User: The target is the magnesium and cobalt transport protein CorA from Chitinophagaceae.

Target sequence: MFEKNDKRRLYWLIDQYFSKQINGWTFCNEYYYSYSLEIKSDDLTDIEQSAFSELDKISSRYTDVEEDLIKYPGTYYNEEQLKQKILETKEKLQEQRRV

Starting nanobody sequence: QVQLQESGGGLVQAGDSLRLSCTTSGSTFNINTRGWFRQAPGEEREFGASITADGRTDYADSVKGRFTISRDNAKNTVYLQMNSLKAEDTAVYYCAAGRGPFLISESRYDYWGQGTQVTVSS

Here is the predicted structure of the unmutated complex.
Amino acid sequence: MFEKNDKRRLYWLIDQYFSKQINGWTFCNEYYYSYSLEIKSDDLTDIEQSAFSELDKISSRYTDVEEDLIKYPGTYYNEEQLKQKILETKEKLQEQRRV
Amino acid sequence: QVQLQESGGGLVQAGDSLRLSCTTSGSTFNINTRGWFRQAPGEEREFGASITADGRTDYADSVKGRFTISRDNAKNTVYLQMNSLKAEDTAVYYCAAGRGPFLISESRYDYWGQGTQVTVSS
């Protein structure tokens, strides 16, 4: 739908995740392809840069393998931590619109 | 078809340094992350280090500060610089490639090299 270099793709991925159209693994990979590899920081507002960079810290280290969390405590994140961070990102971006 | 080939293994003394190389050939479309794993005799293969397409790195605690992963995208090559080697570092070292940013589980790496032996004597 959106090209990987279009910042609207990040918003669309968040919507796809909460509508359960994609799982956490797919979200994190597709988010990485856009946010980290294709989107230029100049195309983001300051609030977008802050929110998406915080999300990247979690999504880039997501694992669905429970043993990774045990072997490497505090380094990788599970689905509940991912979901919570995506929600915080969505709320932070909505607050930008109210100002 | 993606092929990975490690090189640079060998026998060294404790305290020495060694640099491993891993060259990728074939189609690498959407294969963004490279990793190094190692397997000591009688043990499970374990994560050592990884590097993302945009250059971010991750290390197992046992090698952090002593090993450095790097990549040269123009040569399709990833390196593992191993400093202050210990007998415990003796293992077969495997290069691996997969999709996504940080990958720690072997099951997330789709392509594997054949391995190169590193032996550290005292």
């Amino acid at each position: 739908m959106f090209e990987k270099n279009d910042k609207r793709r990040l918003y669309w991925l968040i919507d796809q995740y909460f509508s359960k159209q994609i799982n956490g693994w797919t979200f994190c990979n597709e988010y990485y392809y856009s946010y980290s590899l294709e989107i230029k920081s100049d195309d983001l507002t300051d609030i977008e840069q802050s929110a998406f960079s915080e999300l990247d810290k979690i999504s880039s280290r997501y694992t669905d393998v429970e043993e990774d969390l045990i072997k490497y405590p505090g380094t990788y994140y599970n689905e509940e931590q991912l979901k919570q961070k995506i929600l915080e990102t969505k709320e932070k971006l909505q607050e930008q619109r109210r100002v | 078809q993606v092929q990975l080939q490690e090189s640079g293994g060998g026998l060294v003394q404790a305290g020495d340094s060694l640099r491993l190389s891993c060259t990728t050939s074939g189609s690498t479309f959407n294969i963004n992350t490279r990793g190094w794993f190692r397997q000591a005799p009688g043990e499970e293969r374990e994560f050592g280090a990884s590097i993302t397409a945009d250059g971010r790195t991750d290390y197992a605690d046992s090698v952090k500060g002593r090993f450095t992963i790097s990549r040269d995208n123009a040569k399709n090559t990833v390196y593992l610089q191993m400093n202050s080697l210990k007998a415990e570092d003796t293992a077969v070292y495997y290069c691996a490639a997969g999709r996504g940013p940080f990958l720690i589980s072997e099951s997330r790496y789709d392509y594997w090299g054949q391995g190169t032996q590193v032996t550290v004597s005292s």

All structures and binding outcomes here come from computation rather than measurement.

With each chain numbered sequentially, what is the predicted binding consequence of p.Pro101Ser in the nanobody's CDR3?

Reply: Binding is predicted to be essentially unaltered, so the starting design remains the reference. Pro101 rests against target Tyr32 and Ser60, and serine keeps only the Tyr32 contact. Binder Asn30 gains a backbone hydrogen bond to target Tyr33, while binder Phe47 leaves target Tyr72. These changes may roughly cancel.

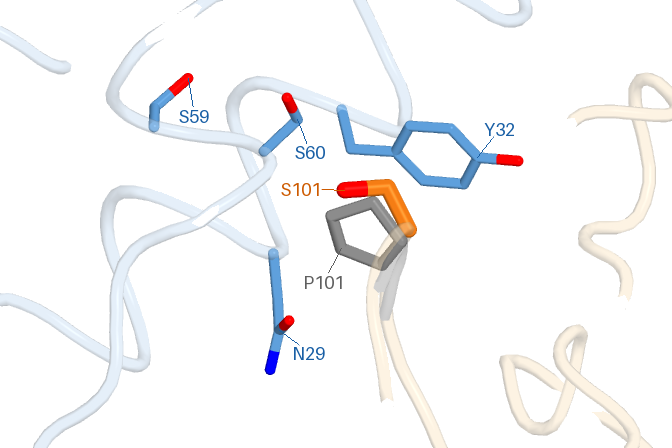
The p.Pro101Ser site near target Tyr32 and Ser60, with the old side chain gray, the new one orange and target residues blue. These views use one predicted model apiece and draw its polar contacts as dashes; the discussion ignores those that don't recur across predictions.

User: How would p.Arg56Tyr in CDR2 change engagement with the target?

Reply: It greatly weakens predicted engagement. Binder Arg56 forms a salt bridge with target Asp56 and a hydrogen bond to target Ser36. With tyrosine, the complex cannot be modelled reliably, plausibly because a neutral ring cannot replace that charge pairing.

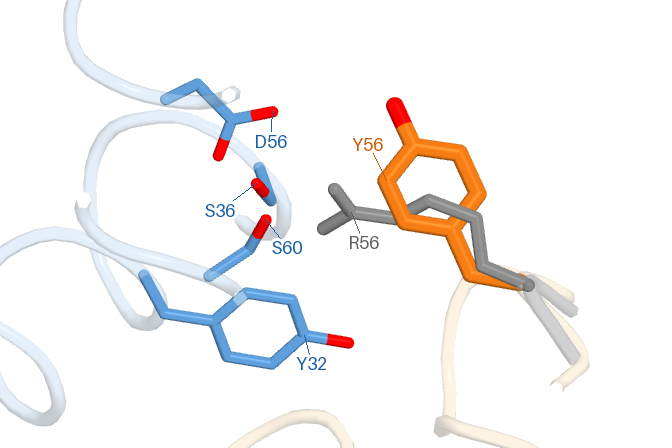
The p.Arg56Tyr site with target Tyr32, Ser36, Asp56 and Ser60.

User: If p.Pro101Phe and p.Phe102Asn both went into CDR3, would the complex be more or less stable?

Reply: Less stable, by prediction. Phe101 keeps proline's contacts and also reaches target Trp25, Cys28 and Asn29. However, Phe102 lies against target Ser60 and Arg61, with a backbone hydrogen bond to Ser60, whereas Asn102 only grazes target Tyr76. The losses may outweigh the gains, though neither mutation can be blamed individually.

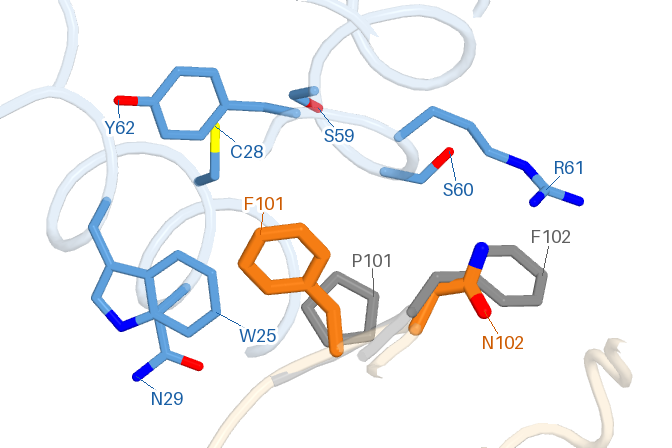
The p.Pro101Phe and p.Phe102Asn sites with target Trp25, Cys28, Asn29, Ser60 and Arg61.

User: What does combining p.Gly100Asp and p.Phe102Met in CDR3 do to binding?

Reply: Predicted binding is reduced. Gly100 sits at the edge of target Asn29, Tyr32 and Tyr33, and the variant has no dependable placement on the target. Aspartate might crowd that spot, or methionine might be a poor substitute for the flat ring of Phe102.

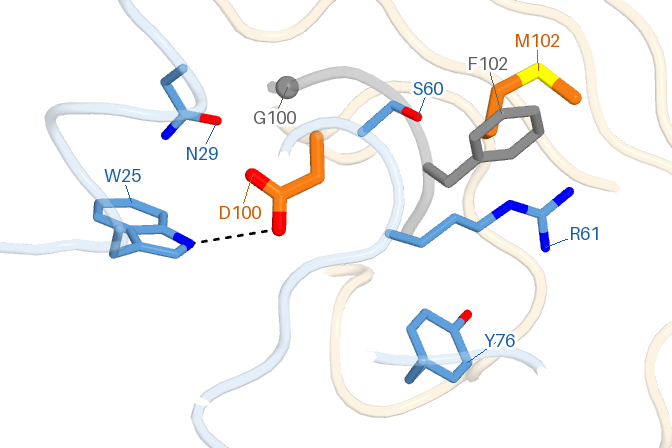
The p.Gly100Asp and p.Phe102Met sites with target Trp25, Asn29, Ser60 and Arg61.

User: How does p.Asn32Ile in CDR1 affect engagement?

Reply: It strengthens predicted engagement, and this variant becomes the reference. Binder Asn32 only brushes target Tyr32, Tyr33 and Leu37, while isoleucine settles against both tyrosines. A branched hydrocarbon probably suits their rings better than a polar amide does. Binder Phe102 also gains a backbone hydrogen bond to target Tyr76, although binder Phe47 loses contact with target Tyr72.

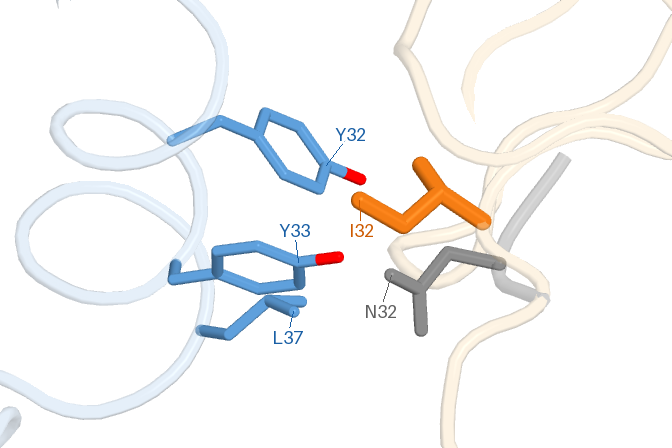
The p.Asn32Ile site with target Tyr32, Tyr33 and Leu37.

User: Would p.Phe102Ser on its own make the complex more or less stable?

Reply: The modelled complex is less stable. Serine retains only faint contact with target Ser60, Arg61 and Tyr76, giving up phenylalanine's packing and the backbone bond to Tyr76. A new backbone hydrogen bond from binder Arg99 to target Tyr33 apparently does not compensate in this version of the loop.

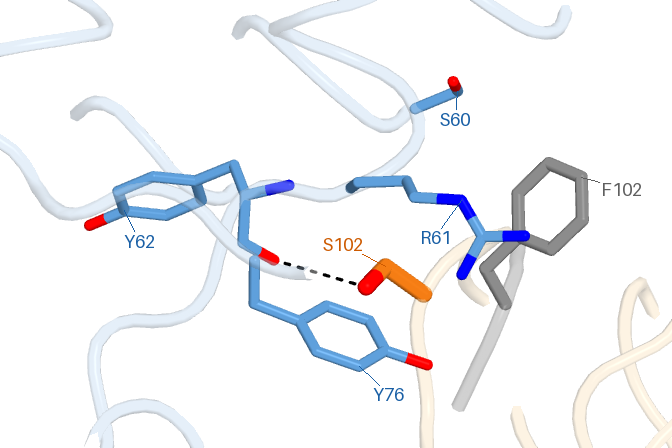
The p.Phe102Ser site with target Ser60, Arg61 and Tyr76.

User: Summarise the binding consequence of p.Asp54Glu in CDR2 together with p.Pro101Leu.

Reply: Predicted binding is sharply reduced. In the reference, binder Asp54 hydrogen-bonds to target Tyr32 through both backbone and side chain, and Pro101 leans on the same tyrosine. The variant yields no trustworthy arrangement. Glutamate's extra length could upset the bonding geometry, but this pair cannot separate that from leucine's effect.

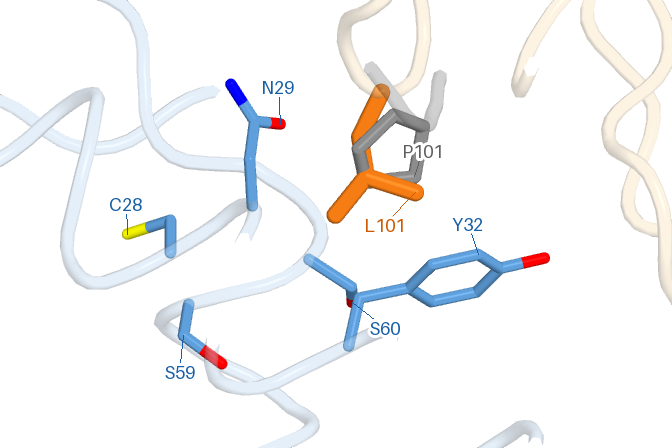
The p.Pro101Leu site with target Asn29, Tyr32 and Ser60.

User: How would p.Asp58Asn in CDR2 plus p.Ile104Thr in CDR3 change engagement?

Reply: They are expected to weaken it severely. Binder Asp58 forms a salt bridge with target Arg61 and a hydrogen bond to target Tyr76, while Ile104 sits against target Tyr72 and Tyr76. No convincing complex emerges after the change. Asparagine removes a charge and threonine reduces hydrophobic surface, so either or both could be responsible.

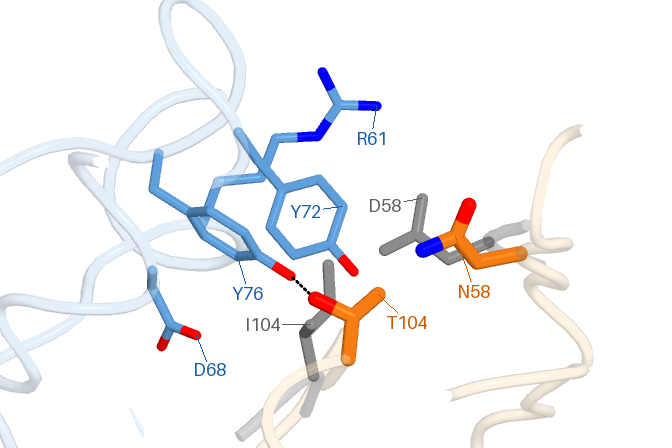
The p.Asp58Asn and p.Ile104Thr sites with target Arg61, Tyr72 and Tyr76.

User: With p.Arg108Gly in CDR3, is the complex more or less stable?

Reply: It is predicted to be less stable. Arg108 lies along target Trp25 and forms a salt bridge with target Asp64, whereas glycine makes no lasting contact. Binder Leu103 also leaves Trp25, and Phe102 loses its bond to target Tyr76, suggesting that the arginine helps position the wider loop.

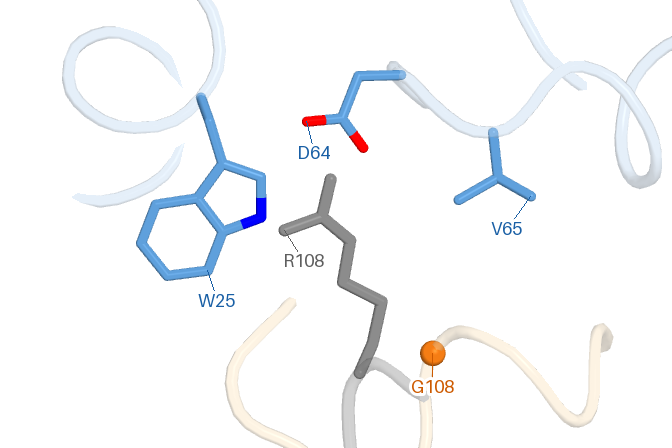
The p.Arg108Gly site with target Trp25, Asp64 and Val65.

User: What is the consequence of p.Thr52Phe in CDR2 for binding?

Reply: Computed binding drops steeply. Threonine only skims target Tyr32, and phenylalanine makes fuller contact with it. Binder Phe102 gains contact with target Trp25, and Ile104 a backbone bond to target Tyr76. However, Asp58 and Phe102 lose their bonds to Tyr76, and Phe102 leaves target Ser60. The bulky ring seems to displace its neighbours.

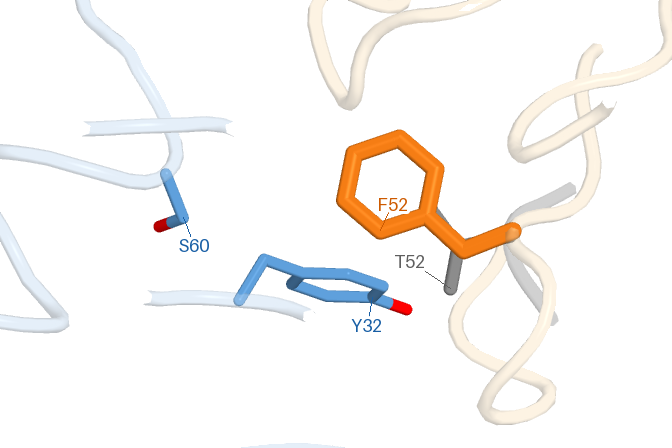
The p.Thr52Phe site with target Tyr32 and Ser60.

User: What does p.Ser107Ala in CDR3 do to engagement?

Reply: It weakens predicted engagement. Neither serine nor alanine touches the target consistently, so the contacts do not explain the result. The hydroxyl might help shape the loop.

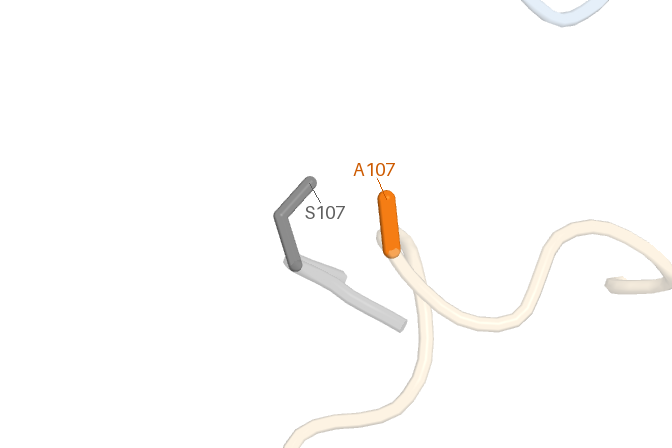
The p.Ser107Ala site, with no target residue close enough to be drawn.

User: If p.Pro101Leu and p.Phe102Ser went in together, would the complex be more or less stable?

Reply: More stable in the prediction, and both mutations join Ile32 in the reference. Leu101 keeps proline's contacts with target Tyr32 and Ser60 and adds a backbone hydrogen bond to target Asn29, perhaps because leucine has the backbone NH that proline lacks. Ser102 gives up phenylalanine's contacts and just brushes target Trp25, while binder Leu103 shifts from Trp25 to target Tyr76.

Since p.Phe102Ser alone is unfavorable, leucine makes the difference in this pairing, although its effect alone is unknown. That also casts suspicion on p.Asp54Glu in the earlier round.

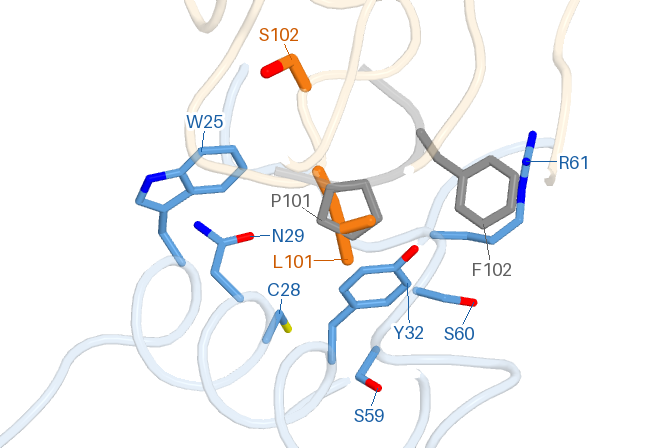
The p.Pro101Leu and p.Phe102Ser sites with target Trp25, Asn29, Tyr32 and Ser60.

User: Summarise the effect of p.Ser107Trp with p.Arg108Tyr on binding.

Reply: Predicted binding is much reduced. In the reference, Ser107 lightly touches target Val65, and Arg108 engages target Trp25 and Asp64. The variant's position on the target is too uncertain to assign contacts. Added bulk and lost charge are both plausible causes.

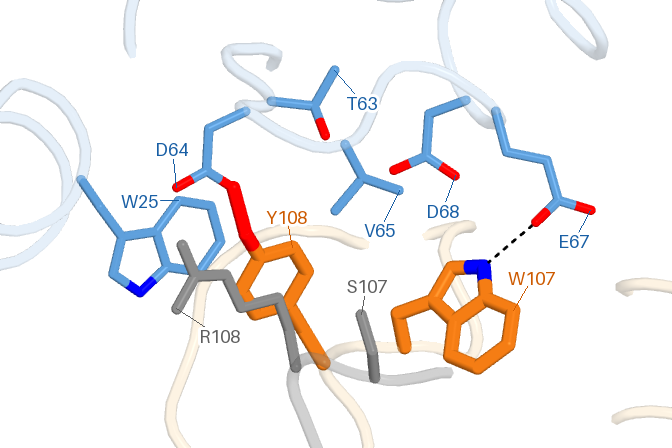
The p.Ser107Trp and p.Arg108Tyr sites with target Trp25, Asp64 and Val65.

User: How would p.Arg108Gln change engagement?

Reply: It greatly weakens modelled engagement. Glutamine is polar but uncharged, so it cannot keep the salt bridge, and it only skirts target Trp25, Asp64 and nearby residues. Binder Ile32 gains contact with target Asn29, but Leu101 loses its bond to that residue and Leu103 leaves target Tyr76. As with glycine, the disturbance appears to spread along CDR3.

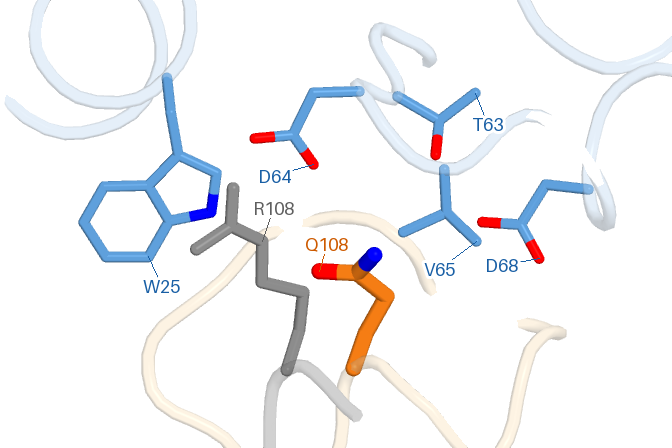
The p.Arg108Gln site with target Trp25, Thr63, Asp64, Val65 and Asp68.

User: Would p.Ile104Phe leave the complex more or less stable?

Reply: It is predicted to be more stable, and the mutation is carried into the reference. Isoleucine contacts target Asp68, Tyr72 and Tyr76. Phenylalanine keeps both tyrosines, trades Asp68 for Thr75 and adds a backbone hydrogen bond to Tyr76. Its broad ring probably fits this aromatic patch better.

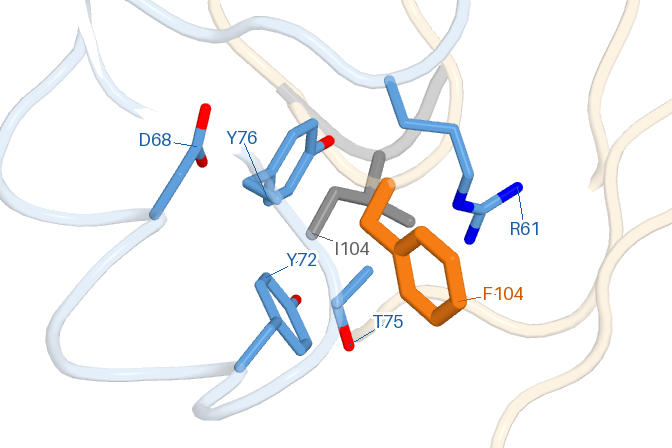
The p.Ile104Phe site with target Asp68, Tyr72, Thr75 and Tyr76.

User: What is the binding consequence of p.Arg108Tyr by itself?

Reply: Predicted binding falls heavily. Tyrosine preserves arginine's contacts with target Trp25 and Val65 and makes hydrogen bonds to target Thr63 and Asp64, but the salt bridge to Asp64 is gone. Glycine, glutamine and tyrosine all lack a positive charge, which suggests that the charge matters more than extra neutral contacts.

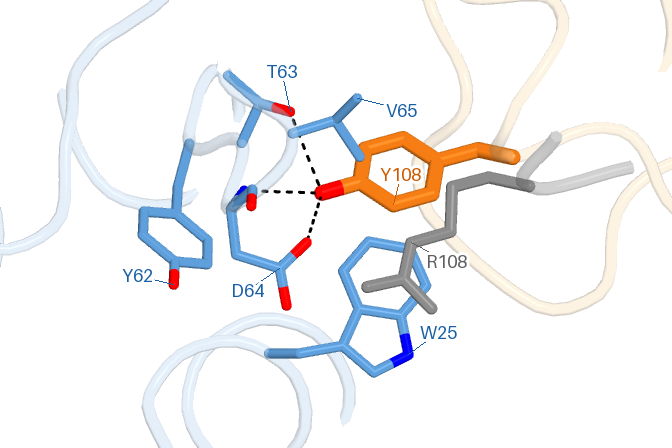
The p.Arg108Tyr site with target Trp25, Thr63, Asp64 and Val65.

User: How does p.Leu101Tyr affect engagement?

Reply: It is computed to weaken engagement greatly. Like leucine, tyrosine rests on target Tyr32 and Ser60 and makes the backbone bond to target Asn29, so the contacts leave the drop unexplained. Its larger, more rigid side chain may be harder to accommodate.

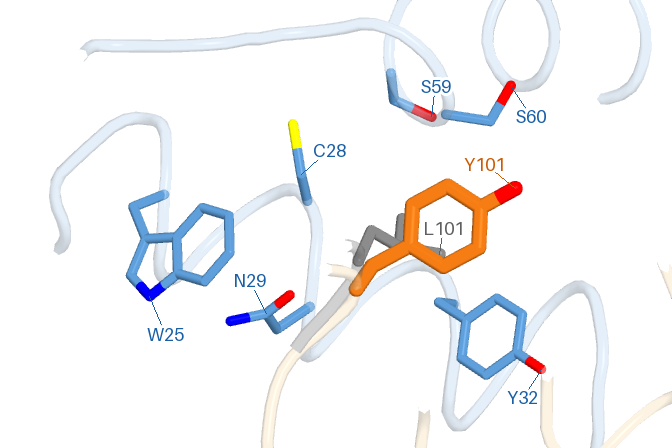
The p.Leu101Tyr site with target Asn29, Tyr32 and Ser60.

User: Which design is best overall, and what does this target want from a binder?

Reply: The best carries p.Asn32Ile, p.Pro101Leu, p.Phe102Ser and p.Ile104Phe. It is predicted to bind far better than the starting nanobody, with a confidently modelled interface.

Final sequence: QVQLQESGGGLVQAGDSLRLSCTTSGSTFNIITRGWFRQAPGEEREFGASITADGRTDYADSVKGRFTISRDNAKNTVYLQMNSLKAEDTAVYYCAAGRGLSLFSESRYDYWGQGTQVTVSS

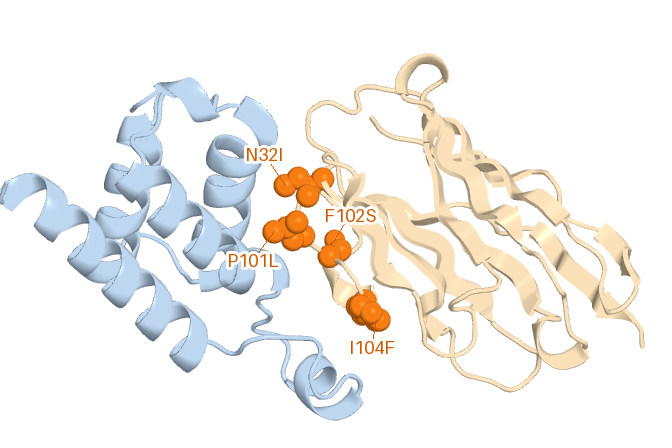
The whole final complex, with the target pale blue, the binder pale orange and side chains that differ from the start as orange spheres.

The predictions favor hydrophobic side chains against the target's tyrosines: binder Ile32 on Tyr32 and Tyr33, Leu101 on Tyr32, Leu103 on Tyr76, and Phe104 on Tyr72 and Tyr76. Serine at binder position 102 is favored only alongside Leu101.

They also favor keeping the charge pairs, above all binder Arg108 with target Asp64 and binder Arg56 with target Asp56. Binder Asp58 pairs with target Arg61, and binder Asp54 hydrogen-bonds to target Tyr32, though neither is changed in isolation. Binder Ser105, never varied, bonds to target Asp68 and Tyr76.

The changes to avoid, according to these predictions, are neutral replacements for either arginine, phenylalanine at binder position 52, tyrosine at 101 and alanine at 107. Extra contacts alone do not ensure better predicted binding, especially when they cost a salt bridge or disturb neighbouring hydrogen bonds.